# Editing a minibinder against a Paenibacillus protein

The target is a Paenibacillus dinitrogenase iron-molybdenum cofactor biosynthesis domain-containing protein: MRIAFASIDGRHIDGHFGLCTAFSIFELKGGRYRWLESRSVAERQDEAEHDCRMETRVQLIGDCTLLFVCSIGGEAEKRLRQEGIMTLKTESEAEIIPQLDRLLSLMKGDAPLWLLQALRRADKNK

The starting binder has 63 residues: DSEFAAYLAKYAEDDEELEEAKNSGDPEEIAEIAEKNADESEEAEELLWYAMIAYLLIYLNSP

In silico complex, binder last:
Amino acid sequence: MRIAFASIDGRHIDGHFGLCTAFSIFELKGGRYRWLESRSVAERQDEAEHDCRMETRVQLIGDCTLLFVCSIGGEAEKRLRQEGIMTLKTESEAEIIPQLDRLLSLMKGDAPLWLLQALRRADKNK
Amino acid sequence: DSEFAAYLAKYAEDDEELEEAKNSGDPEEIAEIAEKNADESEEAEELLWYAMIAYLLIYLNSP
């Protein structure tokens, strides 16, 4: 299962989805997490349309199941939902690793069965 | 608990089985029924989606 974090420094969650310039990508597998890569939003000549900028970001993380951001607009959240990407809003400057640690702890023993089955369903659709 | 239940109640108006679960007031029962029916019902799938988000947000923000 792949998880995206809106993050410039690769340590803190510090982005608005529509304005962030980078995503840090992690994989949760086999009771562990690992960093995969940082994905930068390509610097391009300004496209006139808001939907093109949103769609670029949606496609950039299209292989992910979860997205952590500080803020996101309702339109972008709906678009991500259509791609099967769950958005989790955090406090500004929340740290990435503590979120991953808590998520692993949940999946190892604290999660109810319905949640584990739901997460497997979401992961299989990727 | 009441935060999770309130969140789910918002999304489960049109499904008879989900409606009965909502009336029980047990948020875990609601989520279990939604998971059971998610392949057959768009309402159940949508409810399950928001149940996952709510549970994760509450858990991740727990001390």

The site on the target combines a strand surface bearing Phe68, Met86 and Leu88 with helices presenting Leu106, Trp114, Leu115 and Ala118. Its Arg81, Arg102 and Arg121 add positive charge. The binder meets it mainly with helices 3 and 4. Every structure and effect described here is computed by a model, not measured. Each variant is compared with the template, meaning the best design so far.

1. The Ala38 to Asn variant is built from the starting design and is predicted to be a far weaker binder. Ala38, in helix 3, only grazes the target's Arg121. The variant has no reliable placement, so its contacts are unknown, but a larger polar side chain may fit poorly here.

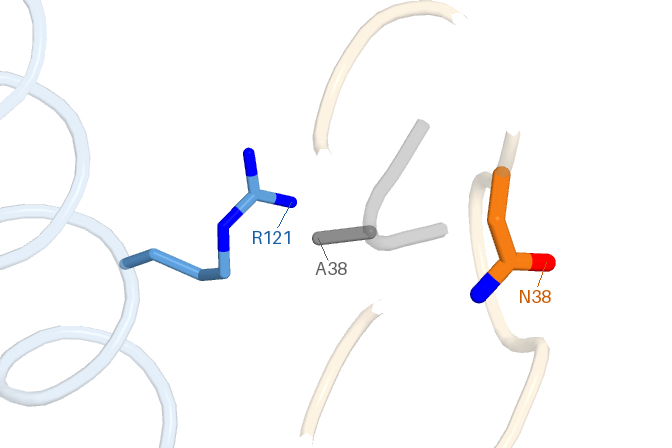
Ala38 to Asn beside the target's Arg121, overlaid on the template's pose, with the old side chain gray, the new one orange and target residues blue. These views use one predicted model apiece and draw its polar contacts as dashes; some don't hold up in repeat predictions, and the text doesn't count them.

2. With Glu46 to Gln, the complex is likely much looser. Glu46, in helix 4, lies just within reach of the target's Arg81. Gln keeps the shape but drops the negative charge, so attraction to that arginine may matter, although the model finds no dependable arrangement to inspect.

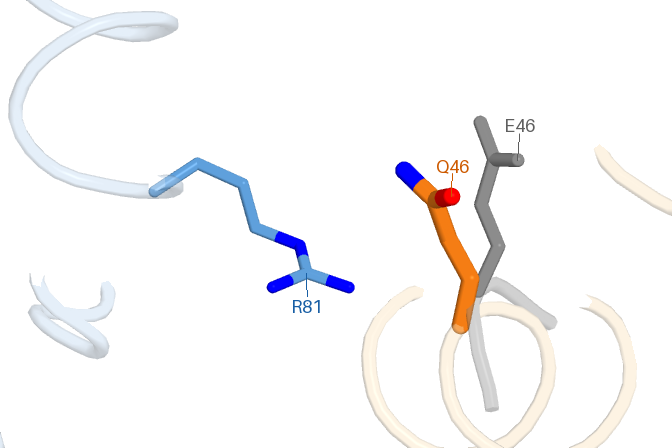
Glu46 to Gln near the target's Arg81, overlaid on the template's pose.

3. Glu28 to Lys, Ala38 to Arg and Asn61 to Asp together: a large predicted impairment. In the template, helix 3 residues 28 and 38 brush the target's Pro112 and Trp114, and its Arg121, respectively, while Asn61 in helix 4 brushes its Arg102. The variant's placement is uncertain. Arg38 could repel Arg121, but no edit can be singled out.

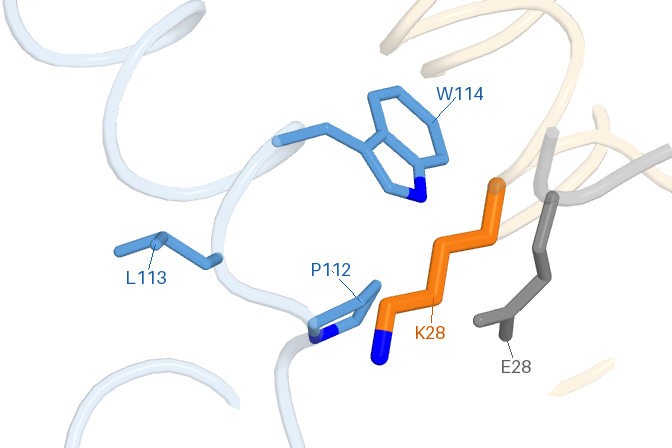
Glu28 to Lys near the target's Pro112, Leu113 and Trp114, overlaid on the template's pose.

4. I read Asp39 to Glu as a large loss for predicted binding. Asp39, in the loop between helices 3 and 4, forms a salt bridge with the target's Arg121. Glu keeps the charge, yet no convincing complex emerges, suggesting that side-chain length matters too.

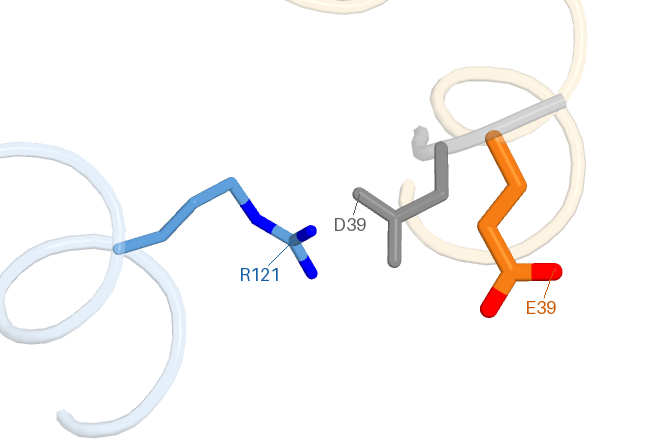
Asp39 to Glu beside the target's Arg121, overlaid on the template's pose.

5. The Glu35 to Asp variant is a weaker binder in the prediction. Glu35, in helix 3, lies against the target's Trp114 and Gln117 and holds its Arg121 through a salt bridge and a backbone hydrogen bond. Asp keeps the bridge and the Trp114 contact, loses the backbone bond, and swaps packing on Gln117 for a hydrogen bond. Although the binder's Glu46 now rests on Arg81, the shorter residue 35 probably covers too little surface.

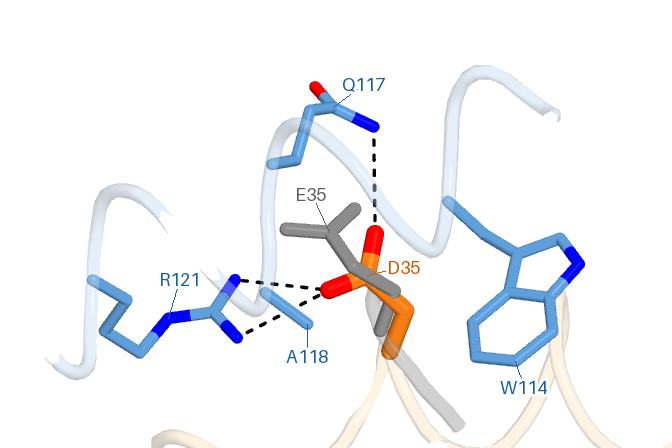
Glu35 to Asp among the target's Trp114, Gln117, Ala118 and Arg121.

6. The complex bearing Ala38 to Gln is likely far looser. Its geometry is unresolved, so nothing shows what replaces alanine's light touch on the target's Arg121. As with Asn, the inference is that this spot has little room.

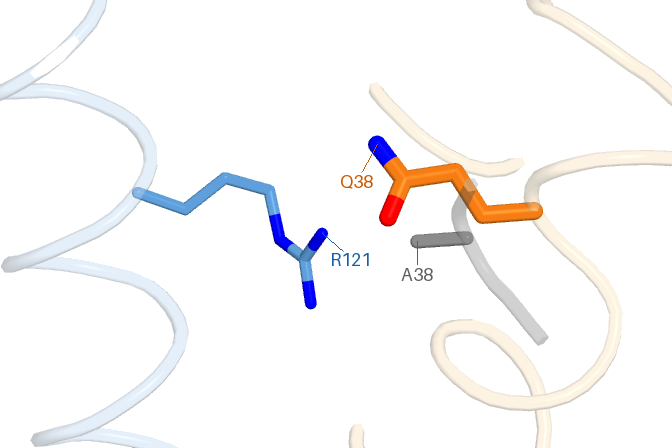
Ala38 to Gln beside the target's Arg121, overlaid on the template's pose.

7. Glu28 to Phe with Ala51 to Asp: a severe predicted impairment. Glu28 skims the target's Pro112 and Trp114, while Ala51, in helix 4, sits against Trp114. The model cannot place the variant with confidence. Burying a charge against that ring could be costly, but Phe28 may also contribute.

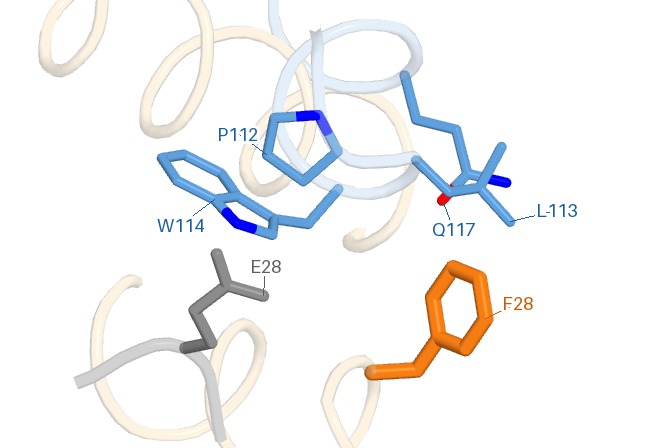
Glu28 to Phe near the target's Pro112, Leu113, Trp114 and Gln117, overlaid on the template's pose.

8. Glu35 to Tyr looks to me like a gain for predicted binding. Tyr gives up the Trp114 contact and both polar links to Arg121, and instead lies across the target's Gln117, Ala118 and Arg121. Together with the Asp result, this suggests that coverage is worth more here than charge. This variant becomes the template.

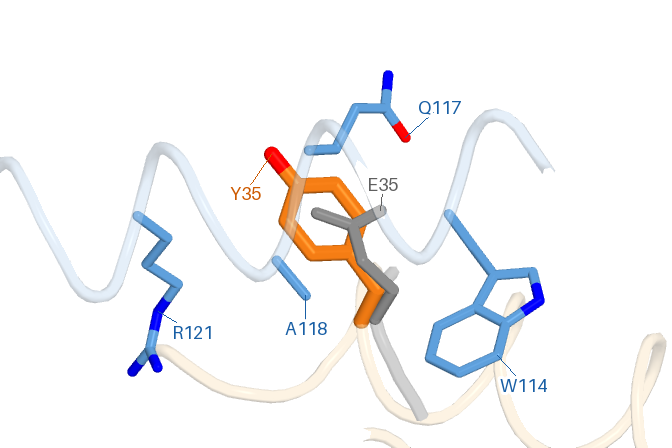
Glu35 to Tyr among the target's Trp114, Gln117, Ala118 and Arg121.

9. The variant with Leu56 to Ile and Pro63 to Asn is predicted to be the stronger binder. In helix 4, Ile56 keeps leucine's contact with the target's Leu88 and adds Leu115. Terminal residue 63 only grazes the target's Arg102 either way, and the binder's Leu60 loses its backbone hydrogen bond to that arginine. Better hydrophobic fit is plausible, though neither edit is tested alone. Both enter the template.

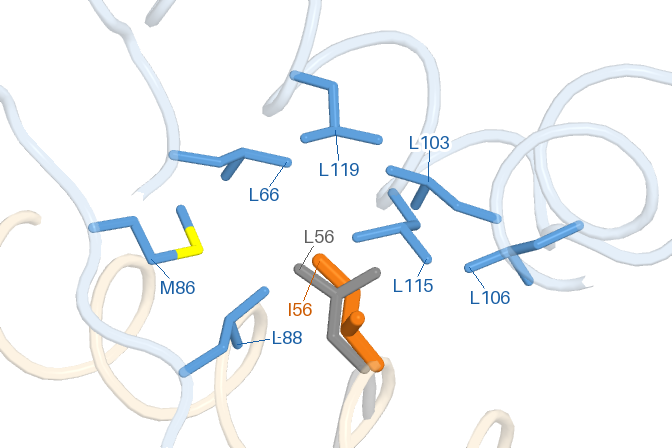
Leu56 to Ile among the target's Leu66, Met86, Leu88, Leu103, Leu106, Leu115 and Leu119.

10. With Phe4 to Tyr, the complex is likely much looser. In the template, Phe4 reaches from helix 1 to the target's Trp114. The added hydroxyl might disturb local packing or the binder's fold, but without a trustworthy placement the contacts cannot say.

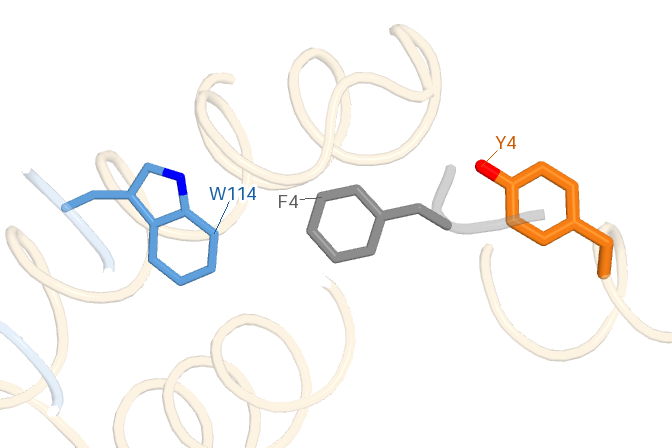
Phe4 to Tyr beside the target's Trp114, overlaid on the template's pose.

11. Trp49 to Phe: a probable wash for predicted binding. Either ring, projecting from helix 4, covers the target's Arg81, Gly84, Ile85 and Met86, so the smaller one seems sufficient. The binder's Leu60 also picks up the target's Leu103. The template keeps Trp.

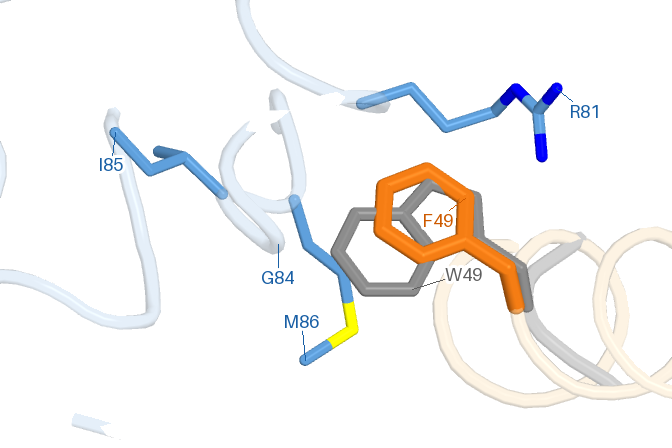
Trp49 to Phe against the target's Arg81, Gly84, Ile85 and Met86.

12. I take Pro27 to Leu, Ala31 to Gly and Trp49 to Phe as a joint gain for predicted binding. In helix 3, Leu27 just reaches the target's Trp114, where Pro had no steady contact, and Gly31 touches that ring less than Ala did. Phe49 keeps the same partners. The binder's Glu28 now hydrogen bonds to Trp114 through backbone, and Phe4 leaves the ring. Its Glu45 switches salt bridges from the target's Arg81 to Arg121, while Glu46 takes up Arg81. Since Phe49 alone changes little, the helix 3 edits probably contribute, perhaps by reseating the binder. All three join the template.

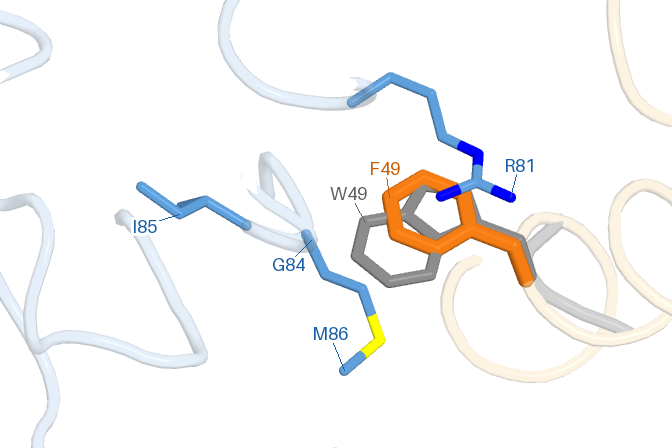
Trp49 to Phe, one of this variant's edits, with the target's Arg81, Gly84, Ile85 and Met86.

13. The variant carrying Glu46 to Arg, Phe49 to Leu and Tyr50 to Leu, all in helix 4, is a far weaker binder by prediction. Arg46 replaces the salt bridge to the target's Arg81 with a nearby like charge. Leu49 keeps the target's Arg81 and Met86 but loses Gly84 and Ile85, while residue 50 still only skims Arg81. Repulsion and reduced coverage may both contribute.

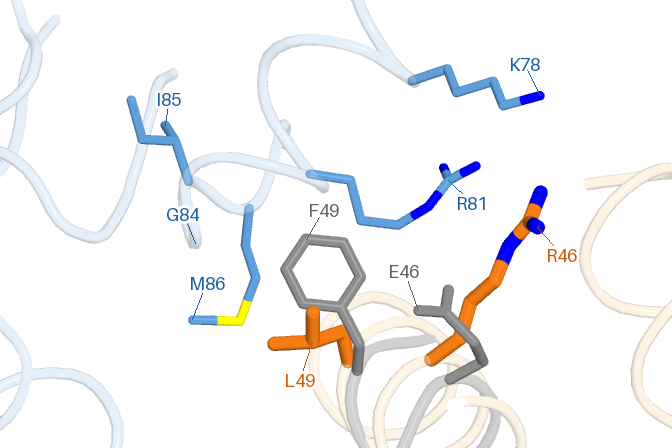
Phe49 to Leu and Glu46 to Arg near the target's Lys78, Arg81, Gly84, Ile85 and Met86.

14. The complex bearing Leu48 to Gln is likely far looser. Leu48, in helix 4, nestles against the target's Trp114 and Ala118. No reliable arrangement is found for Gln, whose polar amide presumably suits this greasy patch poorly.

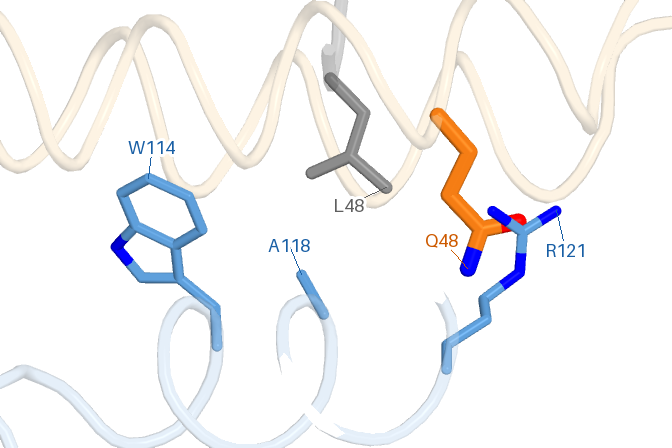
Leu48 to Gln near the target's Trp114, Ala118 and Arg121, overlaid on the template's pose.

15. Lys36 to Gln with Ala38 to Ser, both in helix 3: a probable impairment of predicted binding. Residue 36 has no lasting target contact in either form. Ser38 hydrogen bonds to the target's Arg121, and the binder's Tyr35 gains packing there, but Glu45 loses its salt bridge to that arginine. The trade may be unfavorable, though Gln36 cannot be excluded as a cause.

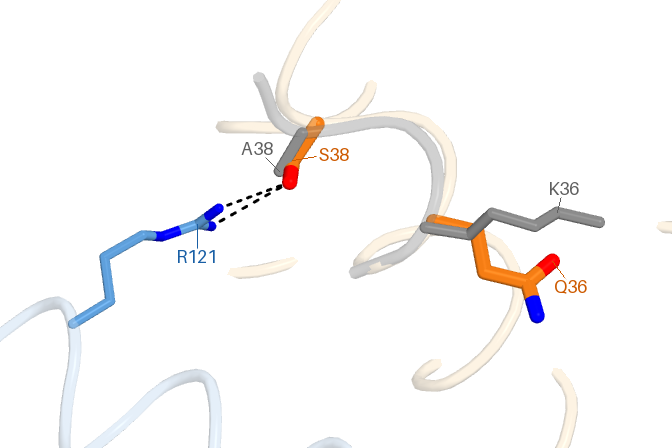
Ala38 to Ser and Lys36 to Gln, shown with the target's Arg121.

16. To my eye, Asn37 to Arg with Leu57 to Gln is a non-event for predicted binding. Residue 37, in helix 3, stays clear of the target. In helix 4, Gln57 retains leucine's contact with the target's Leu88 and adds a hydrogen bond to its Lys89 backbone, which may offset the added polarity. The binder's Ile56 gains the target's Leu106, while Tyr59 loses Ser105. The template stands.

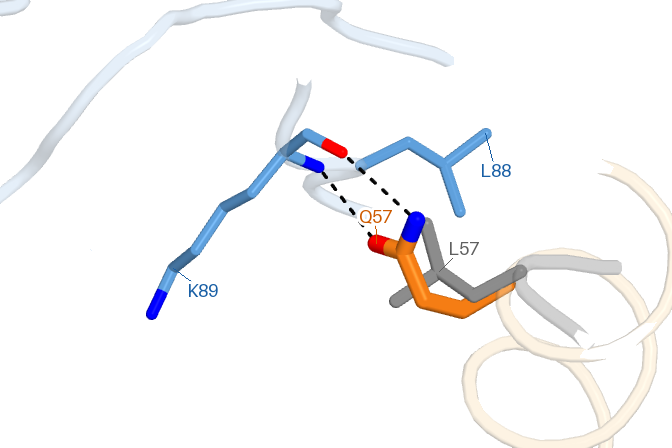
Leu57 to Gln beside the target's Leu88 and Lys89.

The best design overall is variant 12, which carries Leu27, Gly31, Tyr35, Phe49, Ile56 and Asn63. It is confidently modelled and predicted to bind far better than the start: DSEFAAYLAKYAEDDEELEEAKNSGDLEEIGEIAYKNADESEEAEELLFYAMIAYILIYLNSN

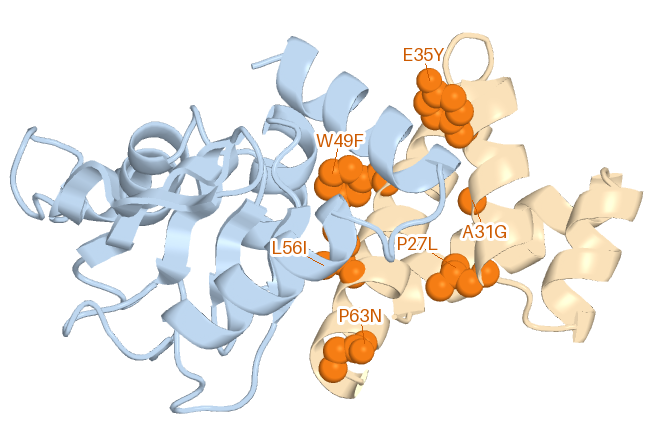
The final complex, with the target pale blue, the binder pale orange and side chains that differ from the start as orange spheres.

For this target, the predictions favor a hydrophobic face on helix 4. The binder's Leu48, Met52, Ile53, Tyr55, Ile56 and Leu60 cover the nonpolar surface running from the target's Trp114 to its Phe68, with Tyr59 hydrogen bonding to its Asp110. They also favor aromatic rings at binder positions 35 and 49, and acids at 39, 45 and 46 facing the target's Arg121 and Arg81. Binder position 57 appears to tolerate Gln.

The predictions argue against enlarging the binder's Ala38, lengthening Asp39, removing the charge at 46, making Leu48 polar or giving Phe4 a hydroxyl. Variants with several edits also caution, less firmly, against positive charges near the target's arginines and an acid against its Trp114.